# Side-chain edits in a minibinder against Ubiquitin-like protein 3

The target is Ubiquitin-like protein 3.

Target sequence: MSSNVPADMINLRLILVSGKTKEFLFSPNDSASDIAKHVYDNWPMDWEEEQVSSPNILRLIYQGRFLHGNVTLGALKLPFGKTTVMHLVARETLPEPNSQGQRNREKTGESNCCVIL

Starting binder sequence: QEFSLEYIRYMYEIVLERANGGRRRKFRSIYRRIMRAVRNRDRKTIKRLMRQFMEMFIDFLEELDLNQ

Co-folded model of the target and the binder:
Amino acid sequence: MSSNVPADMINLRLILVSGKTKEFLFSPNDSASDIAKHVYDNWPMDWEEEQVSSPNILRLIYQGRFLHGNVTLGALKLPFGKTTVMHLVARETLPEPNSQGQRNREKTGESNCCVIL
Amino acid sequence: QEFSLEYIRYMYEIVLERANGGRRRKFRSIYRRIMRAVRNRDRKTIKRLMRQFMEMFIDFLEELDLNQ
Repeated sequence: MSSNVPADMINLRLILVSGKTKEFLFSPNDSASDIAKHVYDNWPMDWEEEQVSSPNILRLIYQGRFLHGNVTLGALKLPFGKTTVMHLVARETLPEPNSQGQRNREKTGESNCCVIL
Repeated sequence: QEFSLEYIRYMYEIVLERANGGRRRKFRSIYRRIMRAVRNRDRKTIKRLMRQFMEMFIDFLEELDLNQ
């Protein structure tokens, strides 16, 4: 069945740091955030030891780069009918006090800077 | 399990391409320890070191993402 992925779906093989893998089908309209949420909500039974507390700490890595949450699979132009490998990793993000200078509440400018690249 | 080892090699080559010398040496050290554990068939050490390698790799990619 993996070689017969539906023509309008993308097959992702997700790899955990433990080495465990599982394949999931997604549409080109699914974003990295959508994928993380879906996997969290449909967490495989054999991944019990890797269970996470929230979908928000799940990140996808493709071709050696983290995917932004808003990136869709369609934007990556992944081949239909083939399996694409990505890492699924858990990166717990501590509540950031915004740059740690203690008086570090001024992150508004940083957000705008990140948009540029 | 064989898949995991092949994937570690893949990630190590990304490190060799994108990391500086200090970072490369850290990855090389753990990579060689993994290969030794494989030769010794020490499954417990393999699992532990592969997880450590993966975590170091994710940290490295996060740093690259922030510094590009």

All structures and binding changes described here are computed predictions, and none has been measured.

Step 1. The binder receives p.Arg18Asp/p.Ile58Trp/p.Leu61Ile. Its Arg18, in helix 1, lies near the like-charged target Arg65. In helix 3, Ile58 packs against target Phe66, Val89 and Arg91, and Leu61 against target Ile61, Gly64 and Phe66. As far as binding the target goes, the combination is predicted to be detrimental relative to the starting design. No reliable bound arrangement emerges. The bulky tryptophan may crowd the interface and outweigh any relief of charge repulsion, but the edits cannot be judged separately.

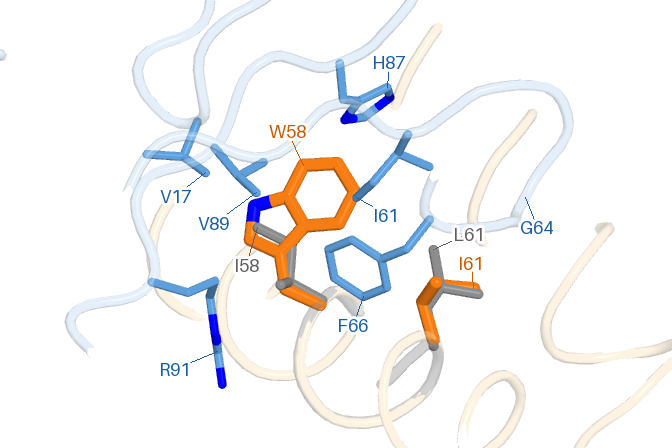
Binder edits p.Ile58Trp/p.Leu61Ile are shown near target Ile61, Phe66, Val89 and Arg91, with old side chains gray, new ones orange and target residues blue. In every panel, a dashed line is a polar contact in that particular model; some don't hold up in repeat predictions, and the text doesn't count them.

Step 2. The edit p.Tyr10Asn replaces a helix 1 ring that only grazes target Gln63. The model expects binding to hold, and the starting design is retained. Asn10 makes no lasting contact, while binder Ile14 now rests on target Gly64. The ring apparently contributes little in this arrangement.

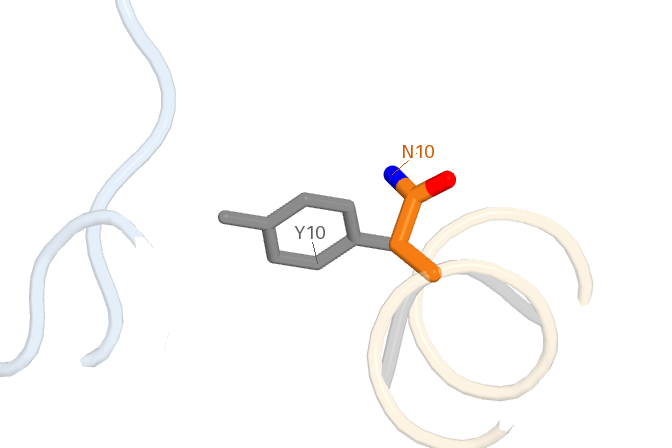
Binder edit p.Tyr10Asn is shown, with no target residue near enough to draw.

Step 3. The edit p.Lys47Gln removes a positive charge from a helix 3 position with no regular partner on the target. The modelled complex stays about as stable as before, and the edit is not kept. Gln47 also remains unengaged. The binder shifts and its Ile58 leaves target Phe66, which suggests that this particular contact is dispensable.

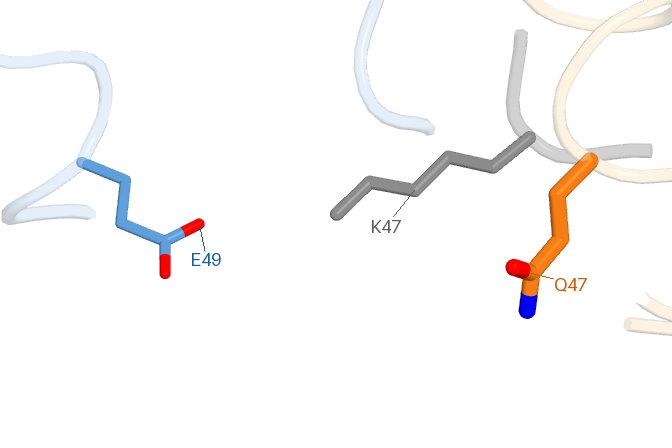
Binder edit p.Lys47Gln is shown with target Glu49.

Step 4. The edits are p.Ser4Leu/p.Met54Tyr/p.Ile58Asp. Binder Ser4, in helix 1, has no stable contact. In helix 3, Met54 lies against target Val17 and His87, and Ile58 against target Phe66, Val89 and Arg91. Together the edits are predicted to make the binder bind worse, and they are dropped. The model cannot place the variant with confidence. Burying an aspartate against nonpolar side chains is a plausible cost, even with target Arg91 nearby, although the other edits may contribute.

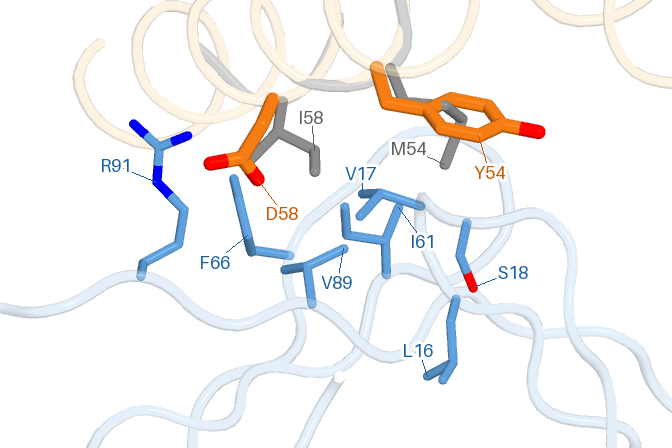
Binder edits p.Met54Tyr/p.Ile58Asp are shown near target Val17, Ile61, Phe66, Val89 and Arg91.

Step 5. The edit p.Gln68His changes the binder's last residue, which sits in a loop and has no settled contact. For predicted binding it is neutral, so the starting design stands. The binder moves on the target, but His68 finds no partner, as might be expected at a free chain end.

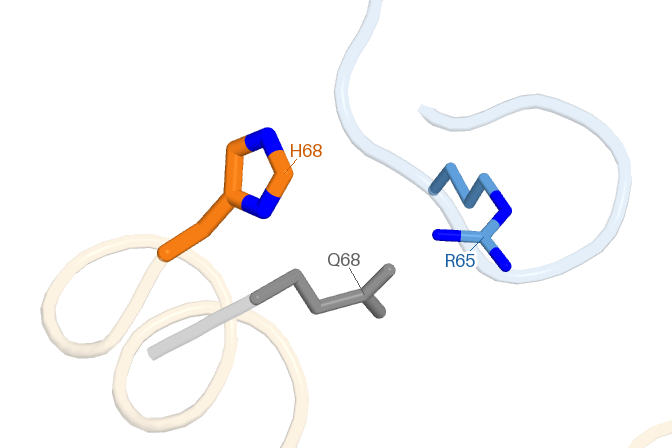
Binder edit p.Gln68His is shown with target Arg65.

Step 6. The edit p.Ser4Asp puts a negative charge in place of the unengaged serine of helix 1. The model expects binding to stay level, and the edit is set aside. Asp4 does not engage the target either. As the binder repositions, its Ile58 and Leu61 leave target Phe66 and its Asp65 settles against that ring. These changes may roughly cancel.

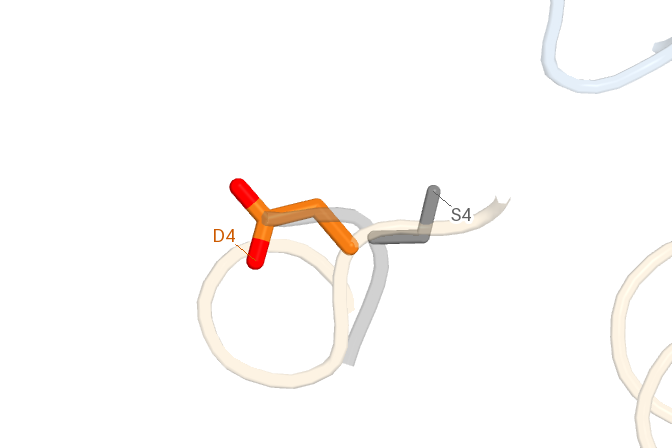
Binder edit p.Ser4Asp is shown, with no target residue within drawing range.

Step 7. The edit p.Leu61Tyr enlarges the helix 3 residue that sits against target Ile61, Gly64 and Phe66. Owing to this edit, the complex is predicted to weaken, and leucine stays. No dependable binding geometry is found. The likely reason is steric: a long, rigid ring with a polar tip may not fit where a compact aliphatic side chain approaches the target's loop.

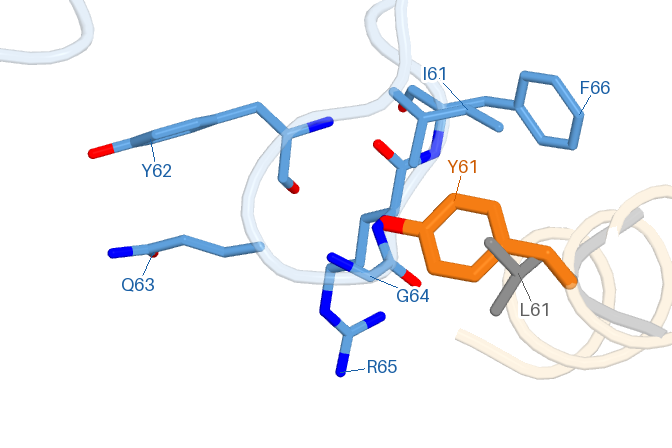
Binder edit p.Leu61Tyr is shown near target Ile61, Gly64, Arg65 and Phe66.

Step 8. The edit p.Phe57Tyr adds a hydroxyl to a helix 3 ring that has no consistent contact with the target. It is predicted to make the binder bind far better, and the variant becomes the best design so far. Tyr57 packs against target His87, and the binder settles differently. Its Ile14 meets target Gly64, its Glu55 meets target Val17, and its Asp65 meets target Phe66, which binder Ile58 leaves. No hydrogen bond from the hydroxyl is evident, so the gain may come from the overall reseating.

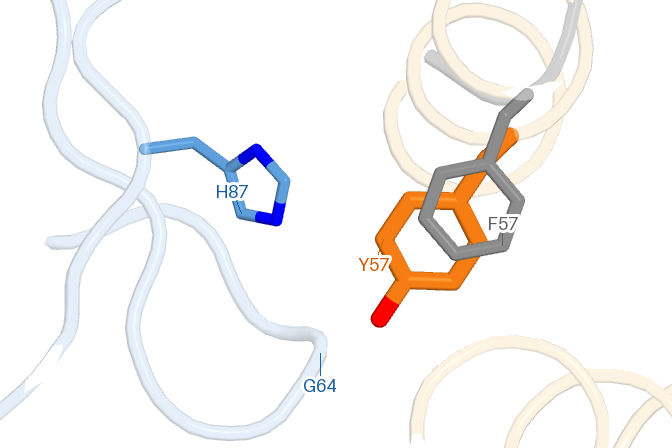
Binder edit p.Phe57Tyr is shown with target Gly64 and His87.

Step 9. The edit p.Asp59Glu lengthens the helix 3 acid that forms a salt bridge with target Arg91. Its computed effect on binding is detrimental, so aspartate stays. Glu59 fails to maintain the bridge, and binder Phe3 loses its contact with target Gly19. Since the charge is unchanged, the extra methylene probably misplaces the carboxylate or leaves it too mobile.

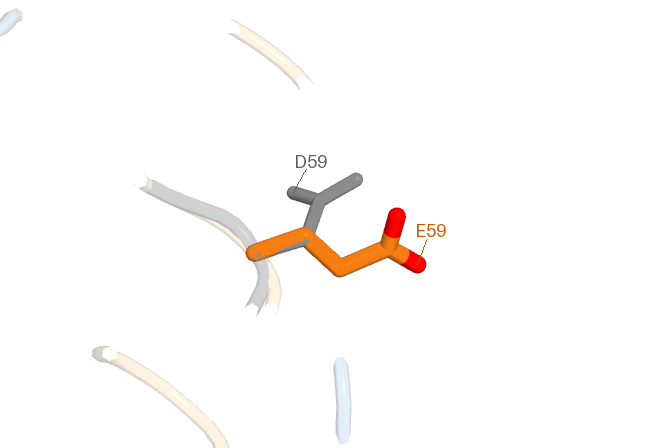
Binder edit p.Asp59Glu is shown, with no target residue close enough to appear.

Step 10. The edit p.Ile14Phe introduces a ring where helix 1 rests on target Gln63 and Gly64. The model expects binding to fall sharply, and the edit is discarded. Phe14 only brushes target Arg65, and the binder is displaced. Its Tyr57 gains packing and a backbone hydrogen bond at target Gly64. However, its Phe3 leaves target Gly19, and its Tyr7 loses both packing on target Ile15 and a hydrogen bond to target His87. The ring seems too large to lie against this loop without dislodging helix 1.

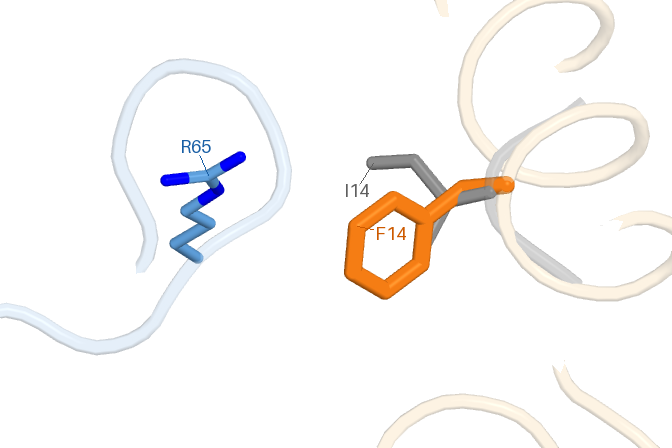
Binder edit p.Ile14Phe is shown with target Arg65.

Step 11. The edit p.Ser4Met places a long, flexible, nonpolar side chain at the helix 1 position where serine still has no partner. With it, the modelled complex strengthens, giving a new best design so far. Met4 packs against target Ile15, while binder Phe3 moves off target Gly19 and onto target Arg13 and Val85. Methionine probably reaches a nonpolar strand surface that serine and aspartate are too short and polar to use.

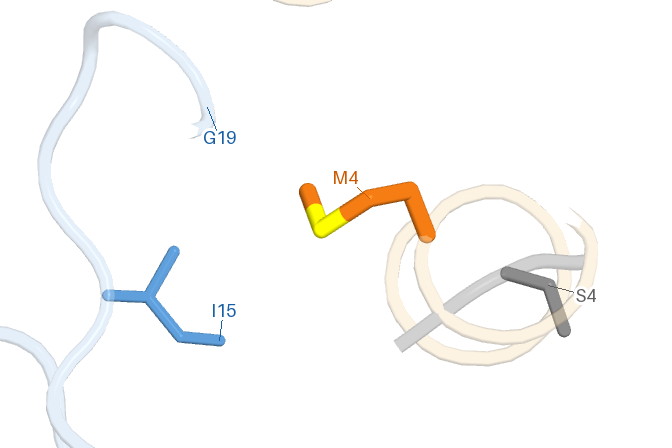
Binder edit p.Ser4Met is shown with target Ile15 and Gly19.

Step 12. The edits are p.Met4Phe/p.Met54Leu/p.Leu61Gln. Binder Met4 touches target Ile15, Met54 touches target Val17, and Leu61 touches target Ile61, Gly64 and Phe66. The set is predicted to make the binder bind far worse and is not adopted. The model yields no trustworthy complex. A polar amide at position 61 may suit its nonpolar surroundings poorly, and the methionine replacements may fit less readily, but the causes remain entangled.

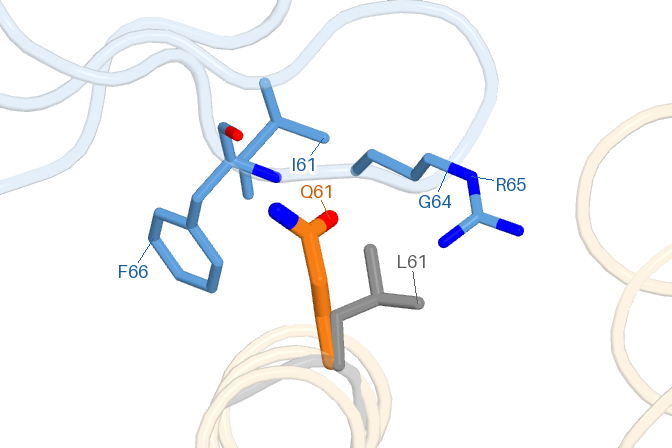
Binder edit p.Leu61Gln is shown near target Ile61, Gly64, Arg65 and Phe66.

Step 13. The edits are p.Arg18Ala/p.Arg51Trp/p.Tyr57Ile. Binder Arg18 now forms a hydrogen bond to the backbone of target Gly64, despite lying near target Arg65. In helix 3, Arg51 leans on target Val17 and Tyr57 on target His87. For predicted binding the combination is strongly detrimental, and it is rejected. Ala18 and Ile57 have no stable contacts, and Trp51 lies against target Ser18 instead. Binder Met54 also leaves target Val17, and binder Leu61 leaves target Phe66. These scattered losses could explain the decline, though no single edit can be blamed.

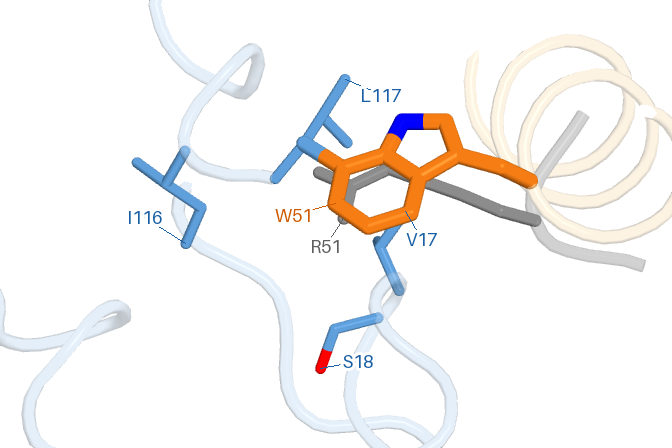
Binder edit p.Arg51Trp is shown with target Val17, Ser18, Ile116 and Leu117.

Step 14. The edits are p.Tyr7Gln/p.Glu63Tyr/p.Asp65Gln. Binder Tyr7, in helix 1, packs against target Ile15, Val85 and His87 and forms a hydrogen bond with that histidine. In helix 3, Glu63 has no partner and Asp65 rests on target Phe66. The model expects binding to rise, and all three edits pass into the best design so far. Gln7 keeps only the contact with target Ile15, Tyr63 is unengaged, and Gln65 just skims target Phe66. Binder Tyr10 gains packing on target Gln63, while binder Tyr57 largely withdraws from target His87. The contacts do not explain the improvement, and no edit can be credited alone.

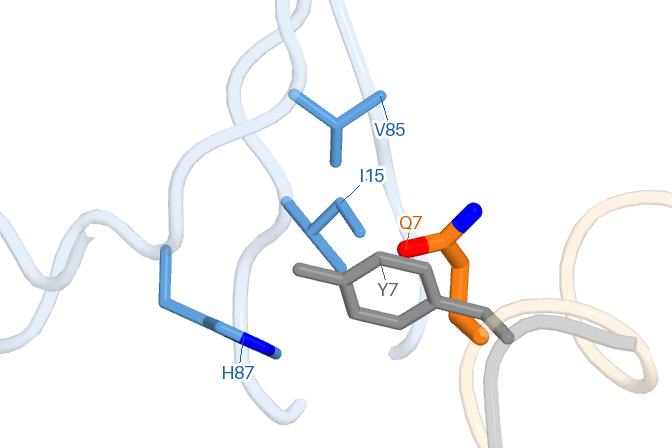
Binder edit p.Tyr7Gln is shown with target Ile15, Val85 and His87.

Step 15. The edit p.Tyr57Pro replaces a helix 3 residue that now only lightly touches target Gly64 and His87. The complex is predicted to weaken greatly, so tyrosine stays. No convincing bound arrangement remains. Proline lacks the backbone amide hydrogen needed within a helix, and it probably distorts the segment carrying binder Ile58, Asp59, Leu61 and Glu62.

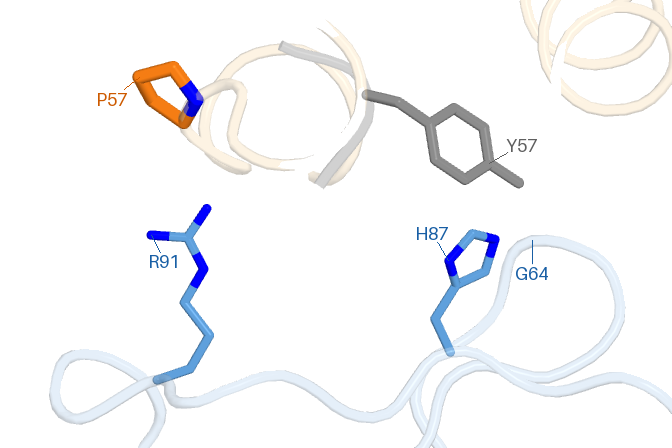
Binder edit p.Tyr57Pro is shown near target Gly64, His87 and Arg91.

Step 16. The edit p.Leu61Val shortens the side chain lying against target Ile61, Gly64 and Phe66. The variant is predicted to bind no differently, and leucine is retained. After a shift, Val61 packs against target Gly64, Arg65 and Phe66. Binder Gln65 also packs on target Phe66 and forms a hydrogen bond to its backbone, perhaps offsetting the lost contact with target Ile61. The site seems to accept a smaller aliphatic residue more readily than the tyrosine of step 7.

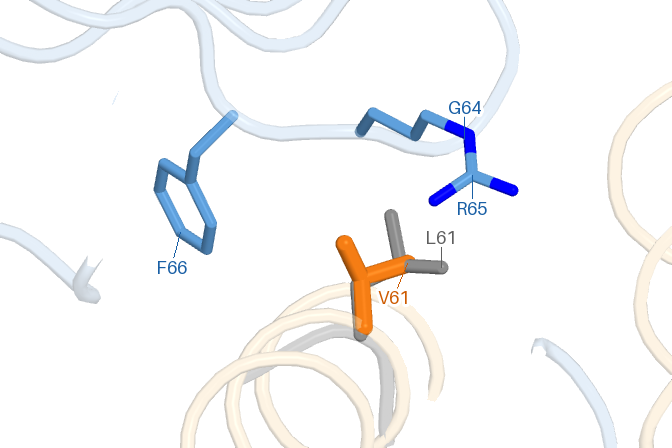
Binder edit p.Leu61Val is shown with target Gly64, Arg65 and Phe66.

Step 17. The edit p.Tyr63Phe removes the hydroxyl from a helix 3 residue with no persistent contact. As far as computed binding goes, it is neutral and is not carried forward. Phe63 is equally unengaged, suggesting that this hydroxyl is not what helped in step 14.

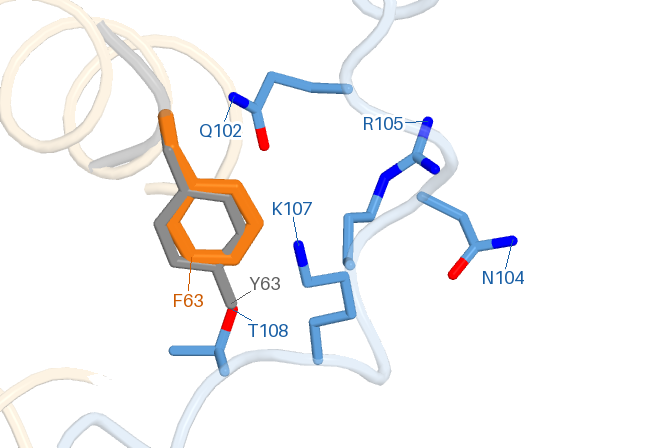
Binder edit p.Tyr63Phe is shown with target Gln102, Asn104, Arg105, Lys107 and Thr108.

Step 18. The edits are p.Phe3Val/p.Gly22Arg/p.Arg23Asp. Binder Phe3, in helix 1, covers target Arg13, Ile15 and Val85, whereas Gly22 and Arg23, in helix 2, have no regular contacts. The model expects binding to fall, and the edits are left out. Val3 merely grazes target Arg13, and the helix 2 positions remain unengaged. The binder shifts, bringing its Gln65 onto target Phe66. Loss of the ring's packing is the likeliest cause, although the helix 2 edits could disturb the fold.

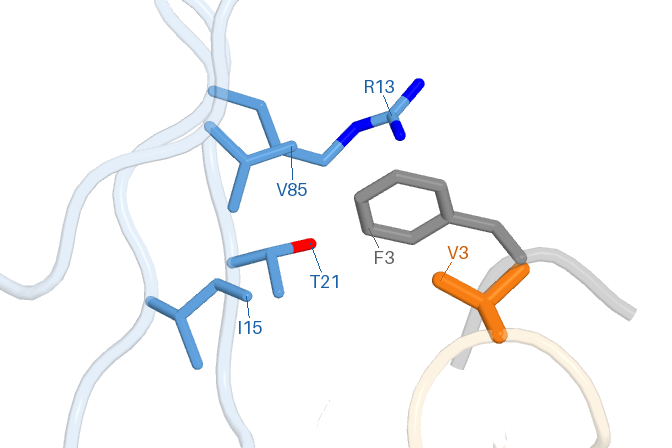
Binder edit p.Phe3Val is shown with target Arg13, Ile15, Thr21 and Val85.

Step 19. The edit p.Leu66Ala trims a residue at the end of helix 3 that makes glancing contact with target Pro95. The predicted complex stays about as strong as before, and the edit is not kept. Ala66 has no lasting contact, and a shift lets binder Gln65 pack against target Phe66. The leucine appears to be peripheral.

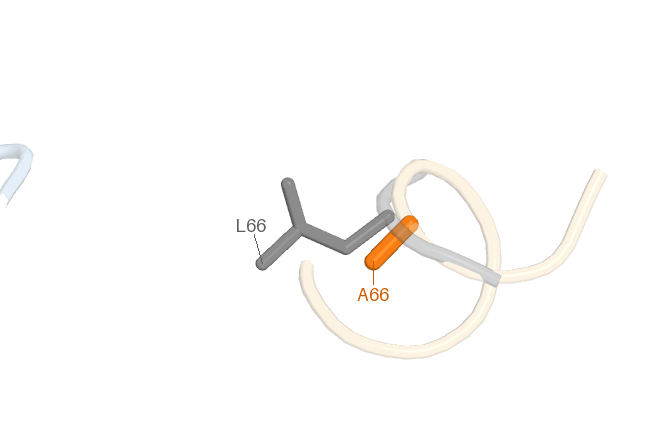
Binder edit p.Leu66Ala is shown, with no target residue near enough to include.

The best design overall is that of step 14, which carries p.Ser4Met/p.Tyr7Gln/p.Phe57Tyr/p.Glu63Tyr/p.Asp65Gln. It is predicted to bind far better than the starting design, and its interface is modelled with confidence.

Final binder sequence: QEFMLEQIRYMYEIVLERANGGRRRKFRSIYRRIMRAVRNRDRKTIKRLMRQFMEMYIDFLEYLQLNQ

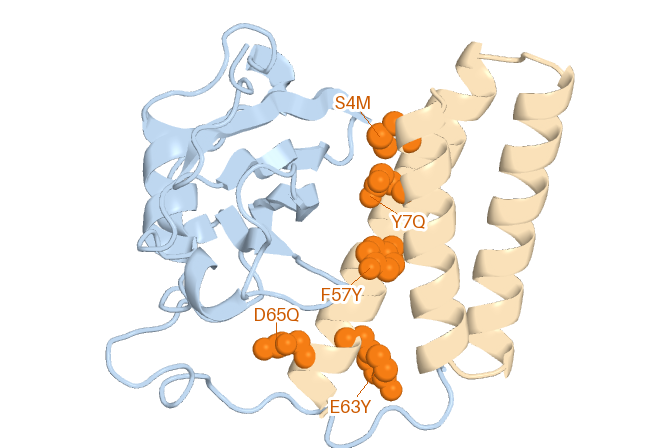
The whole final complex is shown with the target pale blue, the binder pale orange and the side chains that differ from the start as orange spheres.

The predictions favor a binder that lays helices 1 and 3 across the target's strands and neighboring loops. On helix 1, they favor long or aromatic nonpolar side chains at the tip: Phe3 against target Arg13, Ile15 and Val85, and Met4 against target Ile15. Binder Gln7 also touches target Ile15, Tyr10 meets target Gln63, and Met11 meets target His87. At target Gly64, the preferred arrangement has the compact binder Ile14 packing closely and binder Arg18 donating a hydrogen bond to the backbone.

On helix 3, Arg51, Met54 and Glu55 surround target Val17, and Ile58 covers target Ile61 and Val89, although none of these binder positions is tested alone. Binder position 61 suits leucine or valine against target Gly64 and Phe66. Tyrosine at binder position 57 gives the large predicted gain, despite little direct contact in the final model. Binder Asp59 and Glu62 form salt bridges with target Arg91, and position 59 calls for the shorter acid.

The predictions disfavor phenylalanine at binder position 14, tyrosine at 61, glutamate at 59 and proline at 57. With less certainty, because the edits come in groups, they also disfavor a small residue at 3 and a bulky or charged one at 58. The substitutions tried singly at binder positions 10, 47, 63, 66 and 68 leave predicted binding essentially unchanged.